The target was ketohydroxyglutarate aldolase from Actinomycetes, or possibly one domain of it.

Target sequence: MSDRITVSVNDDHVTQIDDLAERLRTAGMRVDQVLSAAGMITGAVDQDRRASIAMVPGVAAVEDETSFQLPPPESDIQ

Starting nanobody (VHH) binder, numbered sequentially like the target: QVQLVESGGGLVRPGGSLRLSCAASGSISRFIAVGWYRQAPGKQRELVARIYRSGYTYYADSVKGRFTISRDNAKNAVYLQMNSLKPEDTAVYYCNAFELLGRLLEYWGQGTQVTVSS

All structures and binding outcomes here were predictions, with no experimental affinity measurements behind them.

## Variant 1

R50→F and Y52→S, in the binder's CDR2, made binding far less likely, by the model. R50 had hydrogen-bonded to the target backbone at A37 and A38, while Y52 had bonded to the A38 backbone and rested on target M40. The variant could not be placed reliably, perhaps because phenylalanine offers no side-chain hydrogen bond and serine has little reach. The starting sequence remained the working design.

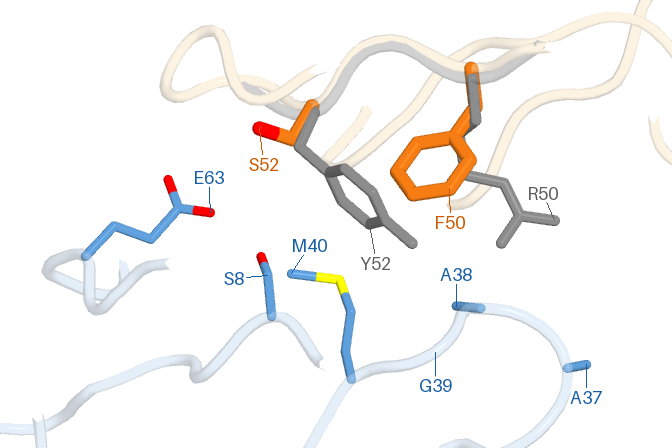
R50→F and Y52→S overlaid on the earlier pose near target A37, A38 and M40, with old side chains gray, new ones orange and target residues blue. Here and below, any dashes link polar atoms that lie close in one sampled model; some don't hold up in repeat predictions, and the text doesn't count them.

## Variant 2

With R53→Y and Y56→M in CDR2, the prediction put the variant behind, and it was dropped. R53 had formed a salt bridge with target E63; Y56 had hydrogen-bonded to target D11 and lain against A60. No dependable pose emerged. Losing either the charge or the hydroxyl could have weakened the fit to these acidic residues.

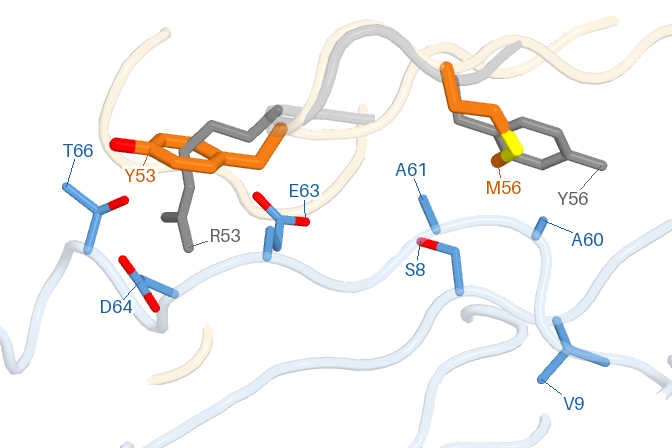
R53→Y and Y56→M overlaid on the earlier pose, with target S8, A60 and E63.

## Variant 3

The CDR3 mutations R103→Q and L104→I left the binder less likely to bind, by the model, and were not kept. R103 had only grazed target Q33, whereas L104 had sat against target L35 and A38. Isoleucine branches closer to the backbone and may have fitted less well, although the uncertain pose left the cause open.

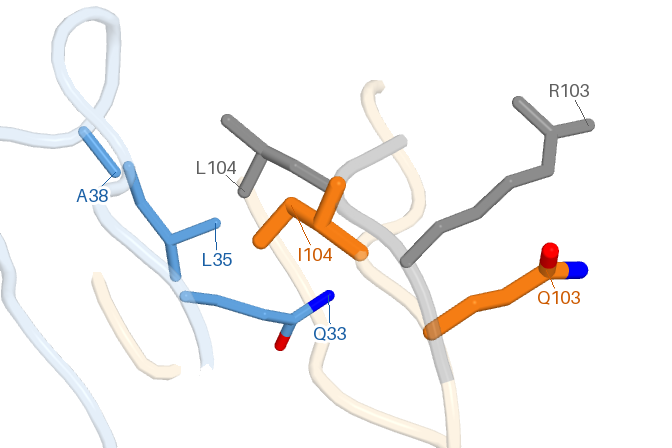
L104→I and R103→Q beside target Q33, L35 and A38.

## Variant 4

R53→S with S54→Y, in CDR2, came out far behind in the prediction and was discarded. Both original residues had engaged target E63, R53 through its salt bridge and S54 through close contact and a backbone hydrogen bond. The complex was no longer well defined, plausibly because the charge pair was gone or tyrosine crowded the site.

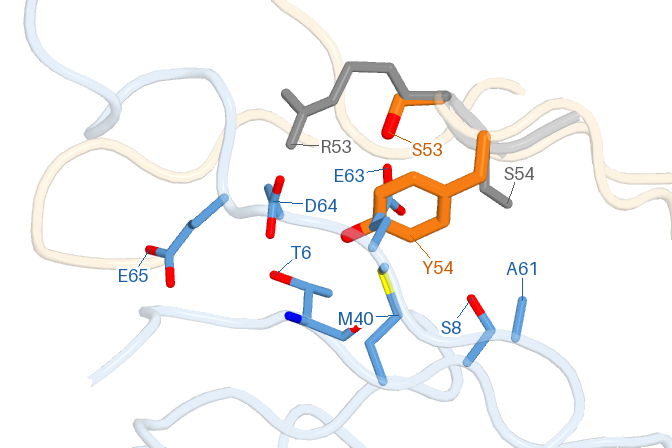
S54→Y and R53→S overlaid on the earlier pose, with target S8, E63 and E65.

## Variant 5

Y56→L and Y59→M, also in CDR2, lowered the modelled likelihood of binding, so the working design stood. Y59 had only brushed target D11, while Y56 had hydrogen-bonded to it. Leucine cannot supply that bond, a possible reason why no trustworthy pose was found.

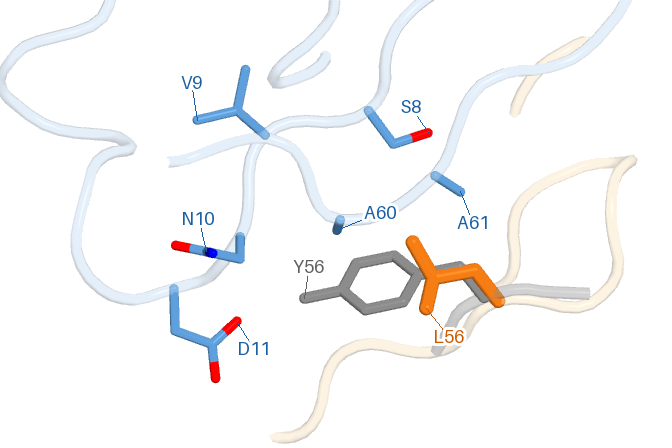
Y56→L overlaid on the earlier pose, with target S8, D11 and A60.

## Variant 6

R50→K and Y52→H, in CDR2, came out ahead in the prediction and together entered the working design. Where R50 had bonded to the target backbone at A37 and A38, K50 formed a salt bridge with target D11. H52 retained the tyrosine's contacts with target M40 and the A38 backbone, and also touched and hydrogen-bonded to target S8. The new charge pair and the compact polar ring could each have helped.

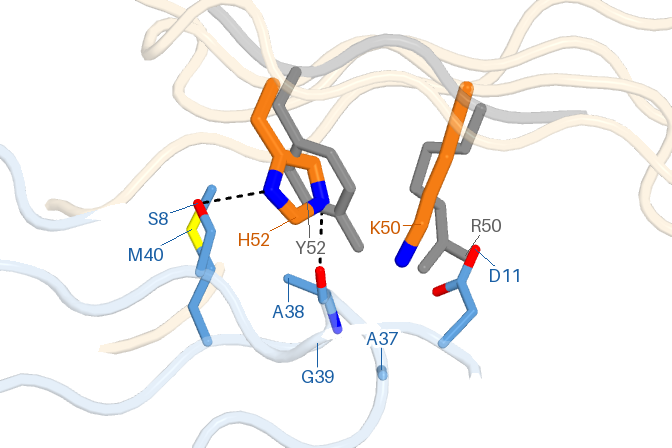
Y52→H and R50→K among target S8, D11, A38 and M40.

## Variant 7

S29→G in CDR1 and H52→N in CDR2 gave a variant less likely to bind, by the model, and it was set aside. S29 had made no lasting target contact, but H52 had bridged target S8, A38 and M40. The pose became uncertain. Asparagine can hydrogen-bond but lacks a ring to lay against methionine; glycine may also have loosened CDR1.

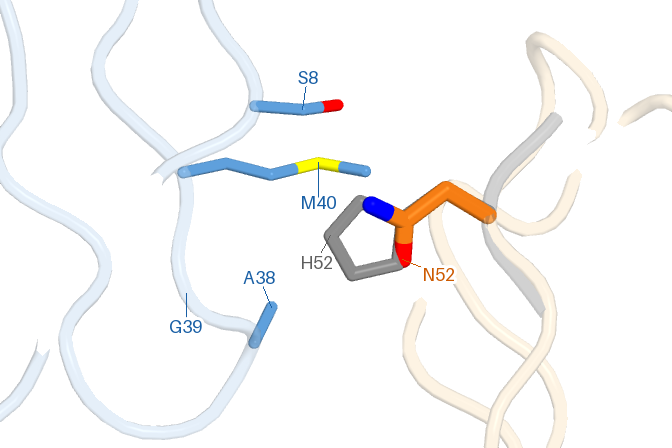
H52→N overlaid on the earlier pose, with target S8, A38 and M40.

## Variant 8

The prediction placed I32→T (CDR1) with R53→K (CDR2) far behind, and neither was retained. I32 had rested on target M40, and R53 had contacted target F68 while pairing with E63. No clear binding mode remained. Threonine put a polar group beside a hydrophobic side chain, and lysine kept the charge without arginine's flat, multiply bonding tip; either might have been responsible.

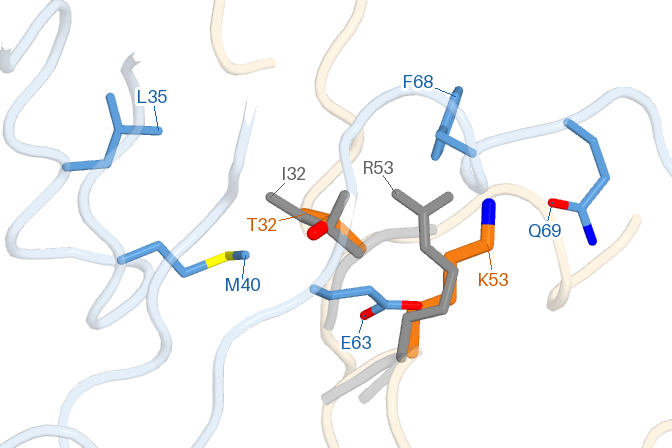
R53→K and I32→T near target M40, E63 and F68.

## Variant 9

H52→I in CDR2 with L100→Y in CDR3 was far less likely to bind, by the model, leaving the working design unchanged. Isoleucine could not reproduce the hydrogen bonds from H52 to target S8 and A38, and tyrosine added bulk where L100 had met target L35. Without a reliable pose, both explanations stayed tentative.

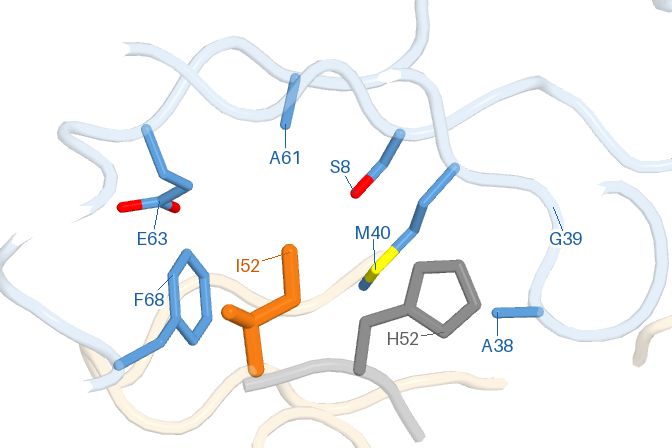
H52→I beside target S8, A38 and M40.

## Variant 10

S27→N in CDR1 and H52→E in CDR2 fell far behind in the prediction and were dropped. S27 had no persistent target contact. Glutamate replaced the ring that had bonded to target S8 and A38, bringing negative charge toward an already acidic surface, which may explain why the binder found no settled position.

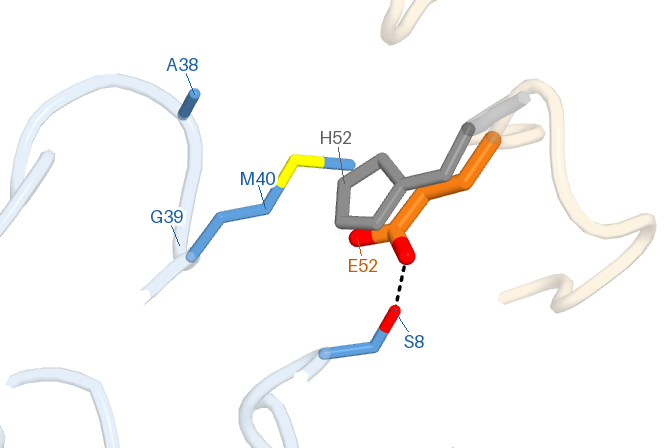
H52→E near target S8, A38, G39 and M40.

## Variant 11

After I32→V in CDR1 and H52→Y in CDR2, modelled binding was much less likely, and the variant was rejected. Both original residues had touched target M40, and their replacements could not be located with confidence. Tyrosine had fitted in the starting design alongside R50, so any difficulty with it probably depended on its neighbors or on giving up the histidine's bond to target S8.

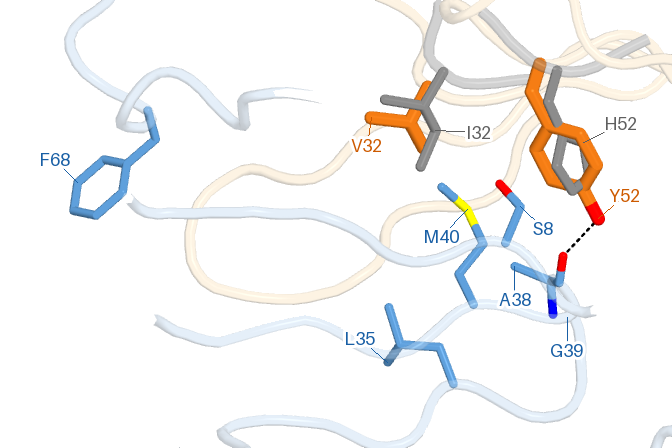
H52→Y and I32→V with target S8, A38 and M40.

## Variant 12

S27→L (CDR1) and Y56→F (CDR2) came out far behind in the prediction and were not carried forward. S27 had not engaged the target steadily. Y56 had lain against target S8, D11 and A60, with hydrogen bonds to D11, including its backbone. Phenylalanine kept the ring, so the missing hydroxyl was a plausible reason for the unresolved pose.

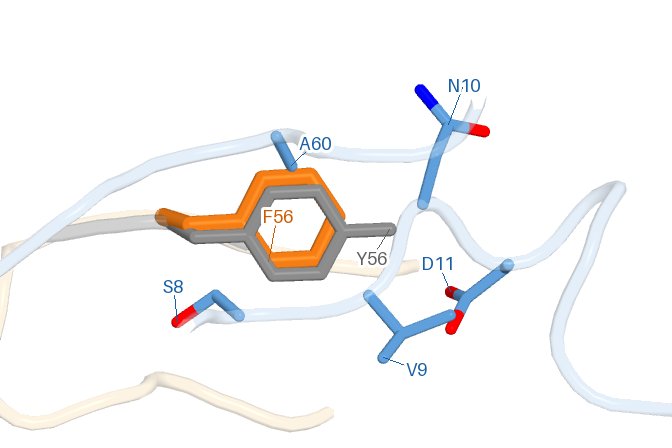
Y56→F overlaid on the earlier pose, with target S8, D11 and A60.

## Variant 13

F31→L and A33→V, in CDR1, made the binder more likely to bind, by the model, and joined the working design. Neither residue at position 31 held a target contact. Binder A33 had scarcely reached target M40, whereas V33 nestled against both A38 and M40. Fuller hydrophobic packing may have outweighed the accompanying loss of the bond from binder H52 to the target A38 backbone.

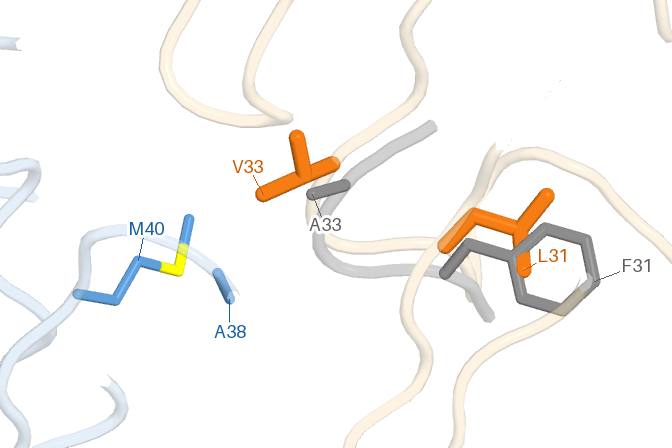
A33→V and F31→L with target A38 and M40.

## Variant 14

I32→V in CDR1 and L104→F in CDR3 moved ahead in the prediction and were adopted. V32 preserved the contact with target M40. L104 had touched target L35 and A38; F104 spread across Q33, L35, M40 and T42, suggesting that a broad ring suited these strand residues. Binder F98 also gained target L35, while binder L100 shifted from L35 to target E65. The tolerance of valine here hinted that H52→Y had been the problem in variant 11.

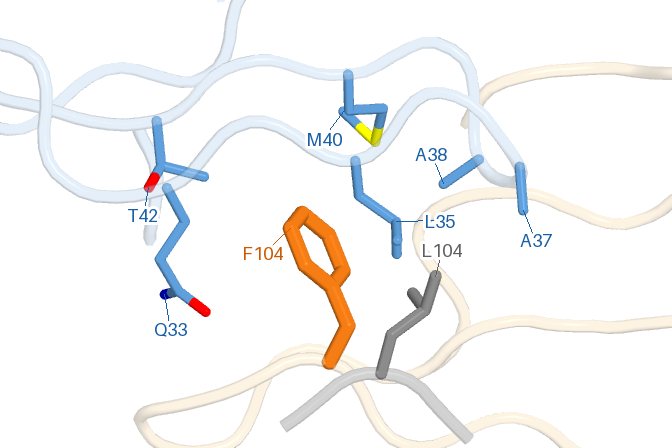
L104→F with target Q33, L35, M40 and T42.

## Variant 15

With R30→S in CDR1 and F98→W in CDR3, binding became more likely, by the model, and this became the working design. Position 30 had no regular target contact before or after. W98 kept the phenylalanine's contacts with target L35 and A38 but not A37, and binder H52 picked up contact with target M40. These small shifts did not clearly explain the gain.

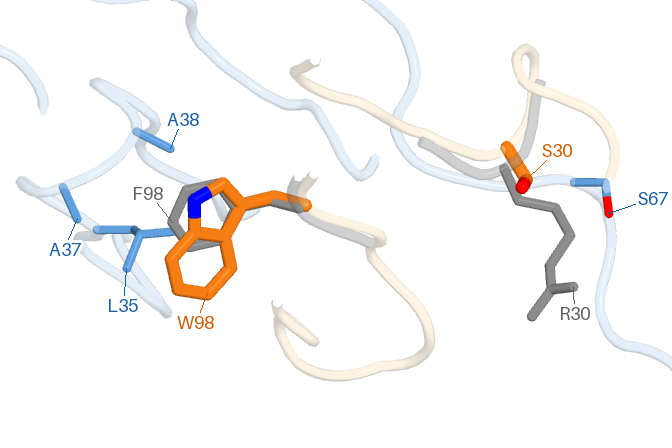
F98→W and R30→S with target L35, A37 and A38.

## Variant 16

Y56→F in CDR2 with G102→A in CDR3 trailed far behind in the prediction and was discarded. Y56 had again been hydrogen-bonded to target D11, and the backbone of G102 to target Q33. No convincing pose survived. As in variant 12, the hydroxyl was lost, though alanine may also have restricted a loop shape that glycine allowed.

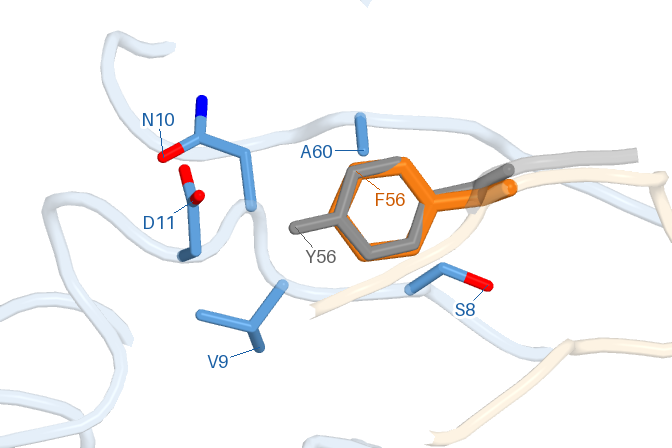
Y56→F beside target S8, N10, D11 and A60.

## Final design and target preferences

Variant 15 was the best overall, far ahead of the start in the prediction and with a confidently modelled interface. It carried R30→S, F31→L, I32→V, A33→V, R50→K, Y52→H, F98→W and L104→F.

Final sequence: QVQLVESGGGLVRPGGSLRLSCAASGSISSLVVVGWYRQAPGKQRELVAKIHRSGYTYYADSVKGRFTISRDNAKNAVYLQMNSLKPEDTAVYYCNAWELLGRFLEYWGQGTQVTVSS

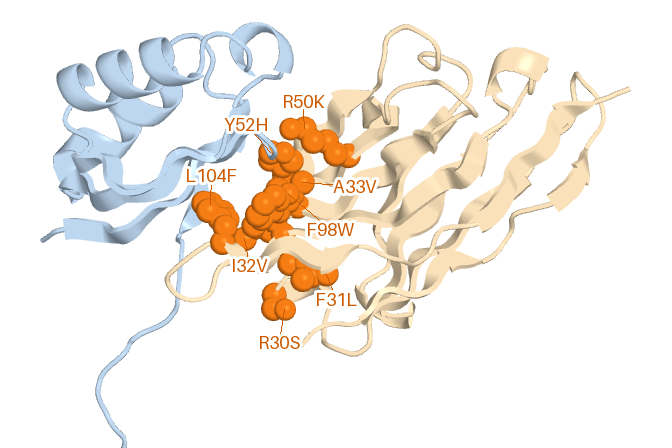
The final complex, with the target pale blue, the binder pale orange and side chains that differ from the start as orange spheres.

The predictions favored a polar CDR2 with positive charges facing the target's acids: binder K50 paired with target D11, and binder R53 with E63. Binder Y56 hydrogen-bonded to D11, with Y58 lying alongside. A compact polar ring at binder position 52 linked target S8, M40 and the A38 backbone, while the small binder S54 also bonded to S8.

Around target L35, A38 and M40, the model preferred hydrophobic side chains: valines at binder positions 32 and 33, and aromatic rings at 98 and 104. Binder L100 rested on target E65, and the G102 backbone bonded to target Q33.

The predictions disfavored every variant that replaced binder R53, Y56 or, once installed, H52, as well as those with a polar residue at 32 or a bulky one at 54. Because mutations always came in pairs, these preferences remained inferences about individual positions.